Target, a DUF6795 domain-containing protein from Pseudomonadota: MAKMVMFSAVSGKVLQDGKPVAGAVVEREFRWSWKSETGTDATQTDAQGVFKLPLIERSSFMGSVLPHEPNVRQTILIKHGGKTYKAWMFDKPNYKPEGEIGRPIVMTCRLEKEPTHHGDVFGICELN

Starting binder, an 88-residue minibinder: MSNKEKYLQKKLEKYKKEIEKIAKKFIQSGIKSQYLANEAKAQFQQIKKKFFKIVDKTPLPEKIKQKFKQKIRNIIVKEEYKIDKHLE

Backbone model:
């Protein structure tokens, strides 16, 4: 049974004005169009502003063999100080490992920045 | 850029303007309705579907087709952000 990547593992660091942001809540969501499935998880930044989110995979025999256009809508939000920041918005057009940016997702997120495109990913985070 | 790439670029610009007009009309209305925001986003998806069909019919290398598909995705995400910001 083929495994399809919904969201690659993420590591990152949250800063504000050059200083680590501890205890920020990092919320992740995916929306898998084929199955109409939504999944969520969350973590918090540590004392150094670091966070990690695990790989999310799904299996489906029918999704692996039936023709369709792959699409997984991916969102990461950072919540701190009563504000919500857009860390990552991307429509993943494949189910491949590391299929978002072609390498492990390592991000530096500066809360003072406005969101823009970093490659094809929209948000405030620079991609290493 | 080939003539076929120039054709897709012109189609992309046409659809970009349509998407931007929809977002602008919603924001300029002053109405803060999640229902109407969702209707605008649904129109973006229909426009994307139309553009994808045109790209798929155009005889170009797959890598170039995927670049055009990604261009309209990027436009839509930016306009959806503007809509969401208006609702805040």
């Amino acid at each position: 049974m083929a495994k399809m990547v919904m969201f690659s593992a993420v590591s990152g660091k949250v800063l504000q004005d050059g200083k680590p942001v501890a205890g920020a809540v990092v919320e992740r969501e995916f929306r898998w169009s084929w199955k109409s499935e939504t999944g969520t998880d969350a973590t918090q930044t540590d004392a150094q502003g670091v966070f990690k989110l695990p790989l999310i995979e799904r299996s489906s025999f029918m999704g692996s063999v039936l023709p369709h256009e792959p699409n997984v809508r991916q969102t990461i939000l950072i919540k701190h100080g009563g504000k919500t920041y857009k860390a990552w918005m991307f429509d993943k057009p494949n189910y491949k490992p590391e299929g978002e940016i072609g390498r492990p997702i390592v991000m530096t997120c500066r809360l003072e920045k406005e969101p823009t495109h970093h490659g094809d990913v929209f948000g405030i985070c620079e991609l290493n | 850029m080939s003539n076929k790439e120039k054709y897709l670029q012109k189609k992309l610009e046409k659809y970009k303007k349509e998407i931007e007009k929809i977002a602008k009309k919603f924001i300029q209305s002053g109405i803060k309705s999640q229902y109407l925001a969702n209707e605008a986003k649904a129109q973006f998806q229909q426009i994307k579907k139309k553009f994808f069909k045109i790209v798929d019919k155009t005889p170009l290398p797959e890598k170039i087709k995927q670049k055009f598909k990604q261009k309209i995705r990027n436009i839509i995400v930016k306009e959806e952000y503007k809509i969401d910001k208006h609702l805040e």

The site on the target spans strand residues Arg73, Lys86, Met89, Phe90, Asp91, His117 and Phe122, along with loop residues Glu69, Asn71, Pro93, Glu114, Pro115 and Asp120. The binder meets it mainly through helix 3, while Phe52 and Asp56 of its helix 2 lie near target Glu69. All structures and outcomes here are computed predictions, untested by experiment. Each round makes a replacement in the parent, the best binder so far, and compares the variant with it.

Round 1 is p.Pro61Ser, in a binder loop where the proline makes no lasting contact with the target. Swap in the serine and the design is predicted to bind much like the parent. Ser61 also stays off the target, which probably explains the tolerance. Binder Val77 loses its contact with target Met89, at no evident cost.

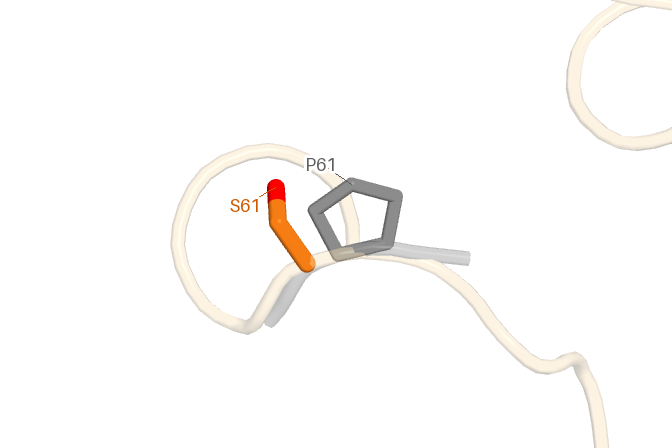
p.Pro61Ser, with the old side chain gray and the new one orange; target residues are blue in close-ups, but none is near enough to draw here. Only one of the repeated predictions is pictured each time, with dashes for its possible hydrogen bonds; the text follows the consensus of the predictions, so the two can differ.

Round 2, p.Glu79Gln, changes a helix 3 glutamate that does not engage the target. Given this replacement, the variant is expected to roughly equal the parent in binding. Gln79 finds no partner either, so the charge here seems to matter little.

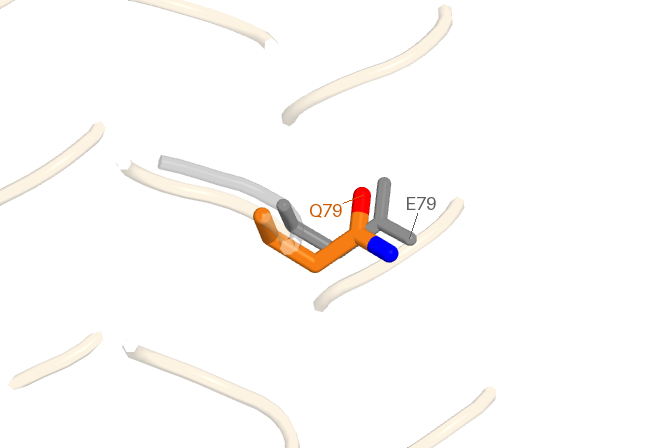
p.Glu79Gln, with no target residue close enough to show.

Round 3 is p.Gln70His, at a helix 3 glutamine that rests against target Asp120. In silico, it should lower affinity sharply. The variant has no reliable placement on the target, so its contacts cannot be read. A rigid ring may fit poorly where a flexible amide lay.

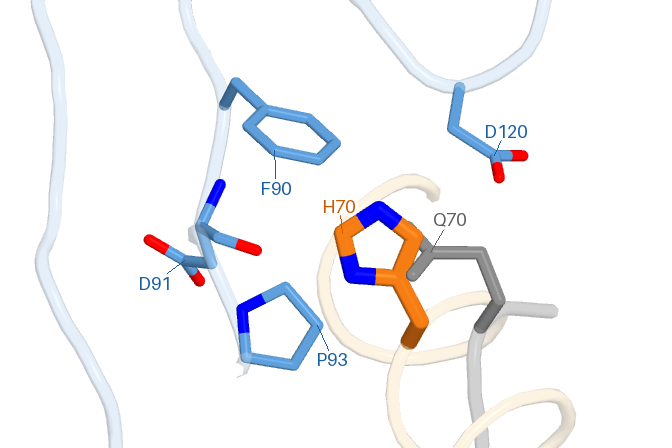
p.Gln70His beside target Phe90, Asp91, Pro93 and Asp120.

Round 4, p.Gln70Lys, changes the same neighbor of target Asp120. With lysine swapped in, the modelled binder ends up far weaker. Yet Lys70 forms a salt bridge with Asp120, and binder Asp84 gains one with target Lys86. These contacts do not explain the loss. Together with the histidine result, it suggests that glutamine's particular shape and polarity suit this spot.

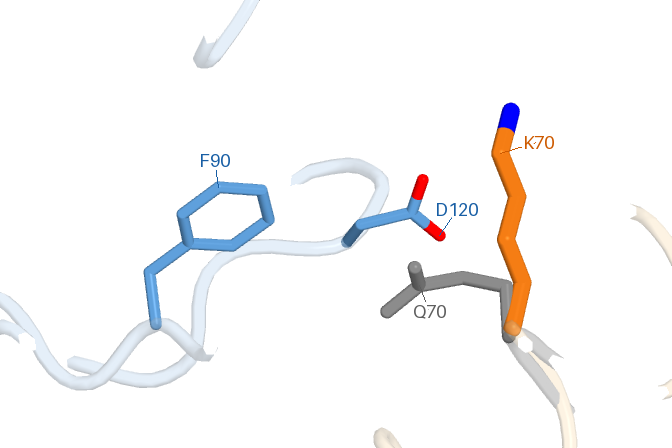
p.Gln70Lys beside target Phe90 and Asp120.

Round 5 is p.Arg73Asn, in helix 3, where the binder's arginine lies against target Pro93. Given asparagine, the variant is expected to fall far short of the parent in binding. No dependable bound arrangement emerges. The short, neutral side chain probably cannot cover the proline, and it offers no positive charge to the nearby target Glu69 and Asp91.

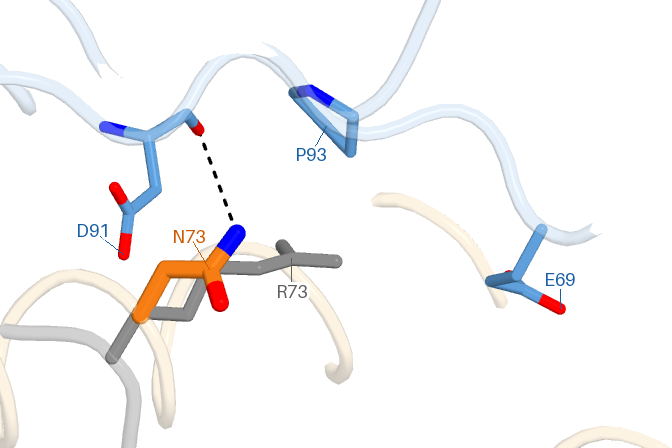
p.Arg73Asn near target Glu69, Asp91 and Pro93.

Round 6, p.Arg73Gln, replaces that same binder arginine on target Pro93. In silico, this should lower affinity for the target. Gln73 sits against target Asp91 and hydrogen bonds to it, giving up the Pro93 contact. The loss is smaller than with asparagine, which suggests that reach helps, though neither amide matches arginine's length and charge.

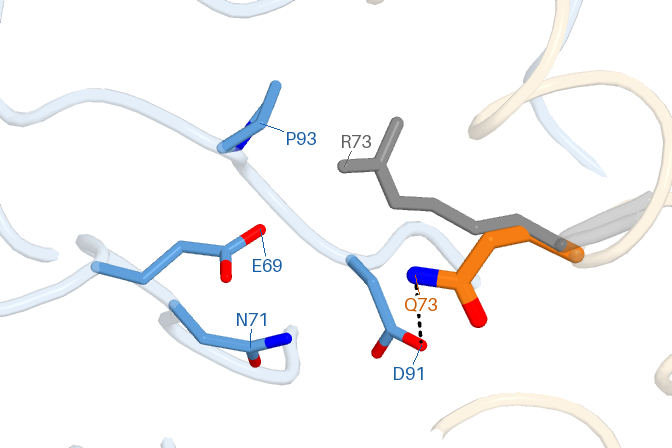
p.Arg73Gln among target Glu69, Asn71, Asp91 and Pro93.

Round 7 is p.Asn74Trp. This helix 3 asparagine nestles against target His117 and hydrogen bonds to target Asp120. Swap in tryptophan and the predicted result is a much weaker binder. The complex cannot be modelled with confidence; the large indole may crowd a spot suited to a compact amide.

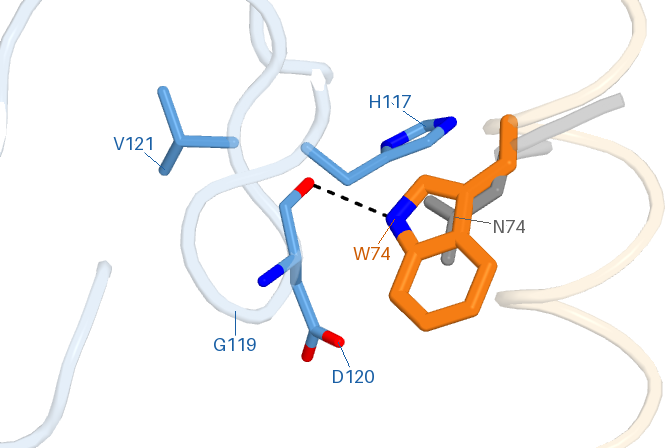
p.Asn74Trp with target His117, Gly119, Asp120 and Val121.

Round 8, p.Asn74Tyr, puts another ring in place of the asparagine that touches target His117 and Asp120. Given tyrosine, the variant is expected to bind far less well than the parent. Its placement is again uncertain. Tyrosine can donate a hydrogen bond, but its hydroxyl probably sits too far out to stand in for the amide.

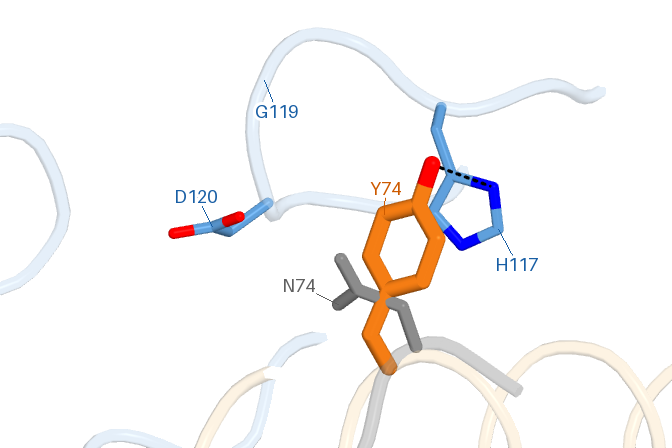
p.Asn74Tyr with target His117, Gly119 and Asp120.

Round 9, p.Asn74Ser, shortens the same side chain beside target His117 and Asp120. In silico, affinity should drop steeply. This variant also lacks a trustworthy binding mode, so bulk alone cannot account for the losses at this position. The likelier reading is that asparagine has the length and geometry to touch the histidine while bonding to the aspartate.

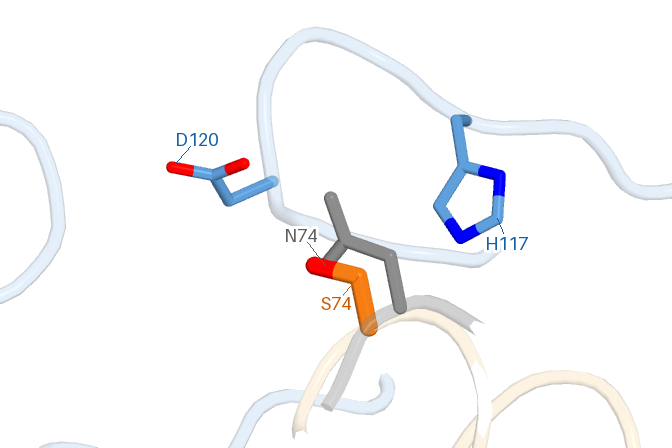
p.Asn74Ser with target His117 and Asp120.

Round 10 is p.Gln45Thr, at a helix 2 glutamine that only grazes target Arg73. With threonine swapped in, the design is predicted to bind about as well as the parent. Thr45 has no persistent contact, so the original touch apparently contributes little.

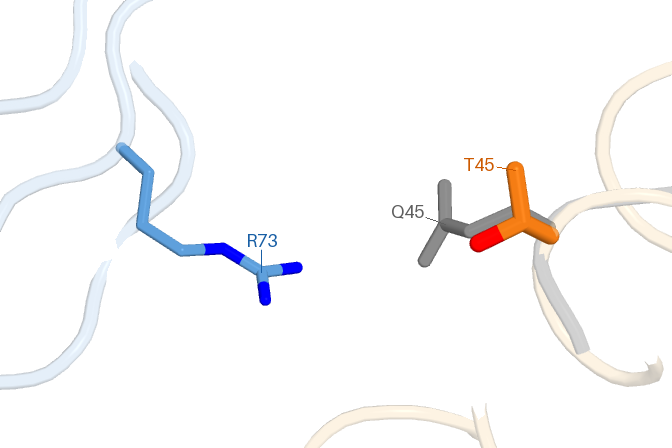
p.Gln45Thr near target Arg73.

Round 11 is p.Val77Ile, in helix 3, where the valine sits against target Met89 and Phe122. Given isoleucine, the variant is expected to surpass the parent in binding the target. Ile77 keeps both partners and also reaches target Phe90. Its extra carbon plausibly fills this hydrophobic patch more fully while preserving valine's branched shape. The salt bridge from binder Asp84 to target Lys86 appears as well, but it also accompanied the loss in round 4, so it is a poor guide on its own. This variant becomes the parent.

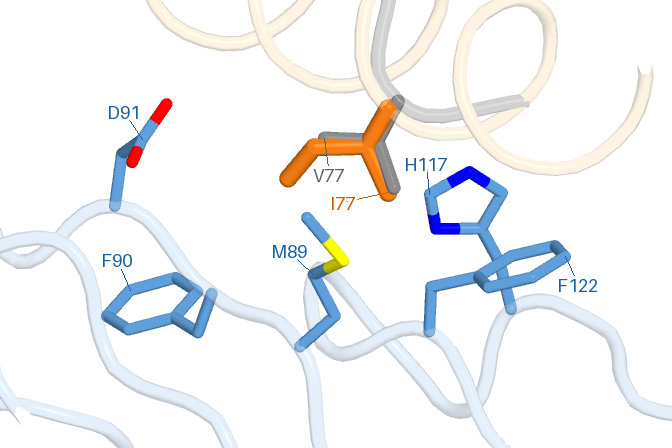
p.Val77Ile among target Met89, Phe90, Asp91, His117 and Phe122.

Round 12, p.Ala37Gly, changes a helix 2 alanine with no regular target partner. In silico, it should leave affinity essentially unaltered. Gly37 stays clear of the target too, and glycine's tendency to loosen helices has no visible effect. The parent keeps its alanine.

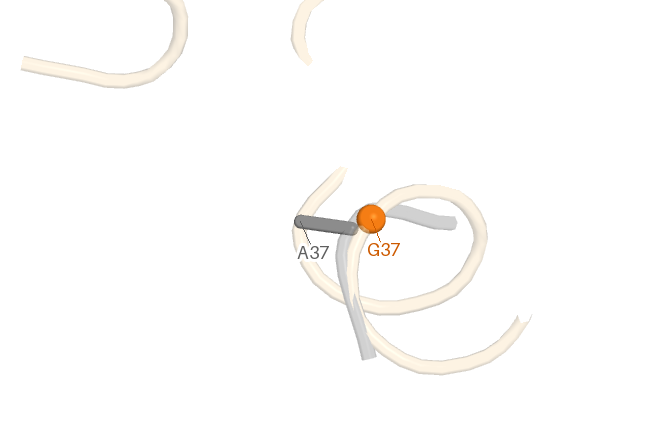
p.Ala37Gly, with no target residue within drawing range.

Round 13 is p.Glu80Ile, at the helix 3 glutamate that forms a salt bridge with target Arg73. Swap in isoleucine and the binder is predicted to end up weaker. Ile80 merely brushes target Arg73 and Met89, and such light contact probably cannot make up for the lost charge pair.

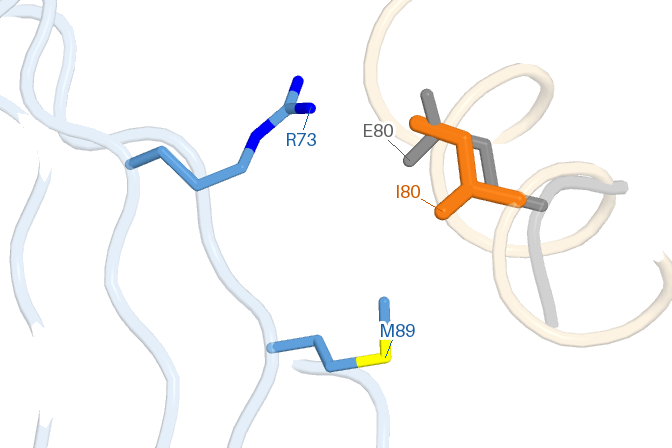
p.Glu80Ile beside target Arg73 and Met89.

Round 14, p.Glu80Lys, reverses the charge of the same partner of target Arg73. Given lysine, the variant is expected to trail the parent in binding by a wide margin. No convincing complex forms in the model. Repulsion from the target's arginine would explain why this costs more than the neutral isoleucine.

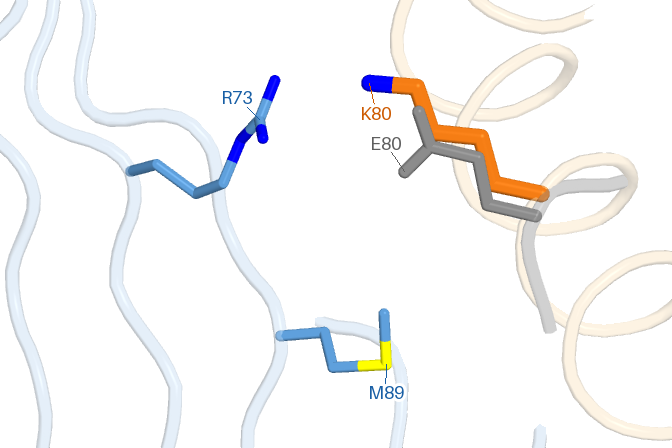
p.Glu80Lys beside target Arg73 and Met89.

Round 15, p.Glu80Asp, shortens the acid that pairs with target Arg73. In silico, affinity should stay about the same. Asp80 preserves the salt bridge, so across the variants at this position, negative charge appears to matter more than exact length. The parent retains Glu80.

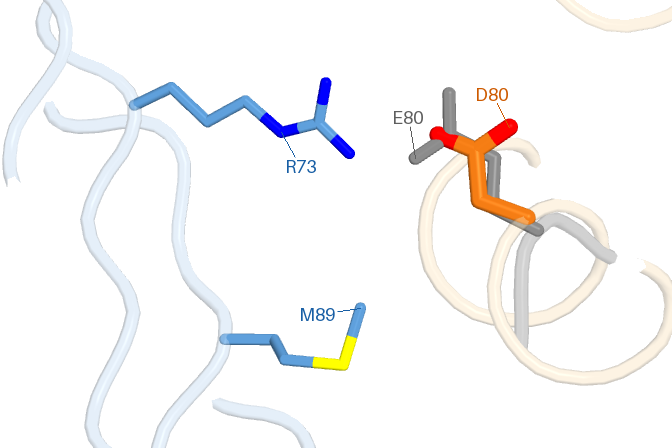
p.Glu80Asp beside target Arg73 and Met89.

Round 16 is p.Lys67Arg, at a helix 3 lysine with no sustained target contact. Swap in arginine and the modelled binder ends up stronger. Arg67 forms a salt bridge with target Asp120. The charge is unchanged, so the gain likely comes from the longer reach and broad guanidinium group, which can engage the carboxylate while binder Gln70 and Asn74 stay in place. This variant, which also carries Ile77, becomes the parent.

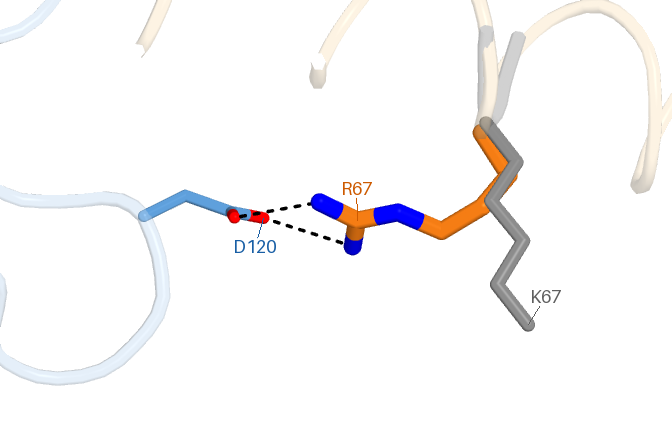
p.Lys67Arg with target Asp120.

Round 17, p.Lys53Glu, reverses a charge in helix 2, where the lysine has no stable contact with the target. Given glutamate, the variant is expected to match the parent in binding, or nearly so. Glu53 likewise finds no partner, which probably explains why the charge makes little difference. The parent stands.

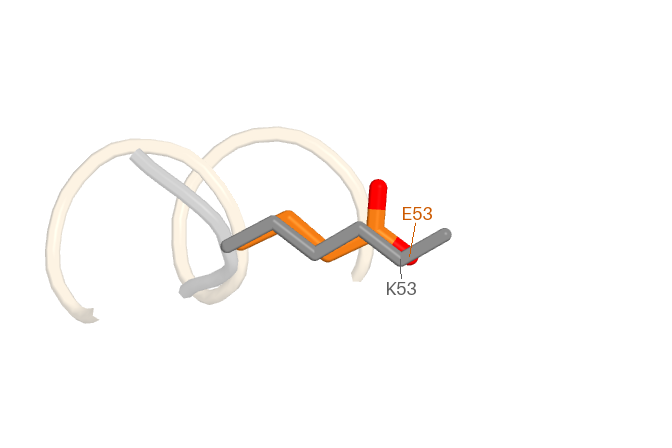
p.Lys53Glu, with no target residue near enough to appear.

The best design overall is p.Lys67Arg + p.Val77Ile: MSNKEKYLQKKLEKYKKEIEKIAKKFIQSGIKSQYLANEAKAQFQQIKKKFFKIVDKTPLPEKIKQRFKQKIRNIIIKEEYKIDKHLE

It is predicted to bind far better than the starting design, and its interface is modelled with confidence. In this complex, binder Arg73 also forms a salt bridge with target Glu69, binder Asn74 adds a backbone hydrogen bond with target His117, and binder Lys78 leans on target Phe122.

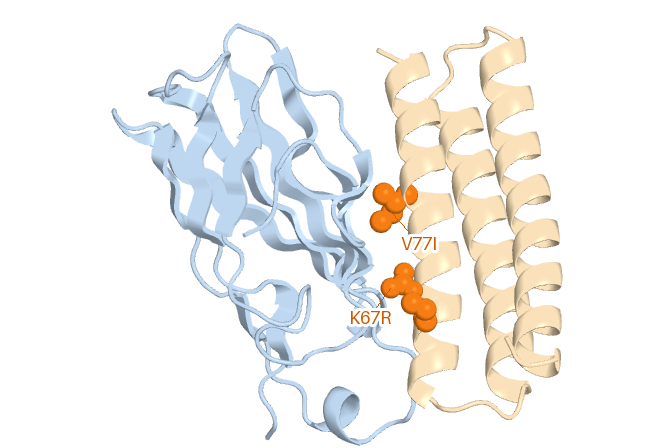
The whole final complex, with the target pale blue, the binder pale orange and the side chains that differ from the start as orange spheres.

The predictions favor a binder whose helix 3 covers the target's hydrophobic patch and meets the surrounding charges with well-fitted polar groups. At binder position 77, isoleucine is preferred over valine against target Met89, Phe90 and Phe122. Target Asp120 is best served by arginine at binder position 67, glutamine at 70 and asparagine at 74, the last also touching target His117. Binder position 73 favors a long, positive arginine by target Pro93 and Glu69, and position 80 an acid, glutamate or aspartate, facing target Arg73. Binder Tyr81, on target Lys86, Pro115 and Phe122, and binder Phe52 and Lys69, at target Glu69, persist in the interface, though no replacement tests them.

The predictions argue against histidine or lysine at binder position 70, shorter neutral amides at 73, aromatic rings or serine at 74, and a hydrophobic or positive residue at 80. A new salt bridge is not enough if it displaces a well-fitting side chain. Binder positions 37, 45, 53, 61 and 79, with little or no target contact, tolerate the replacements tried but gain nothing from them.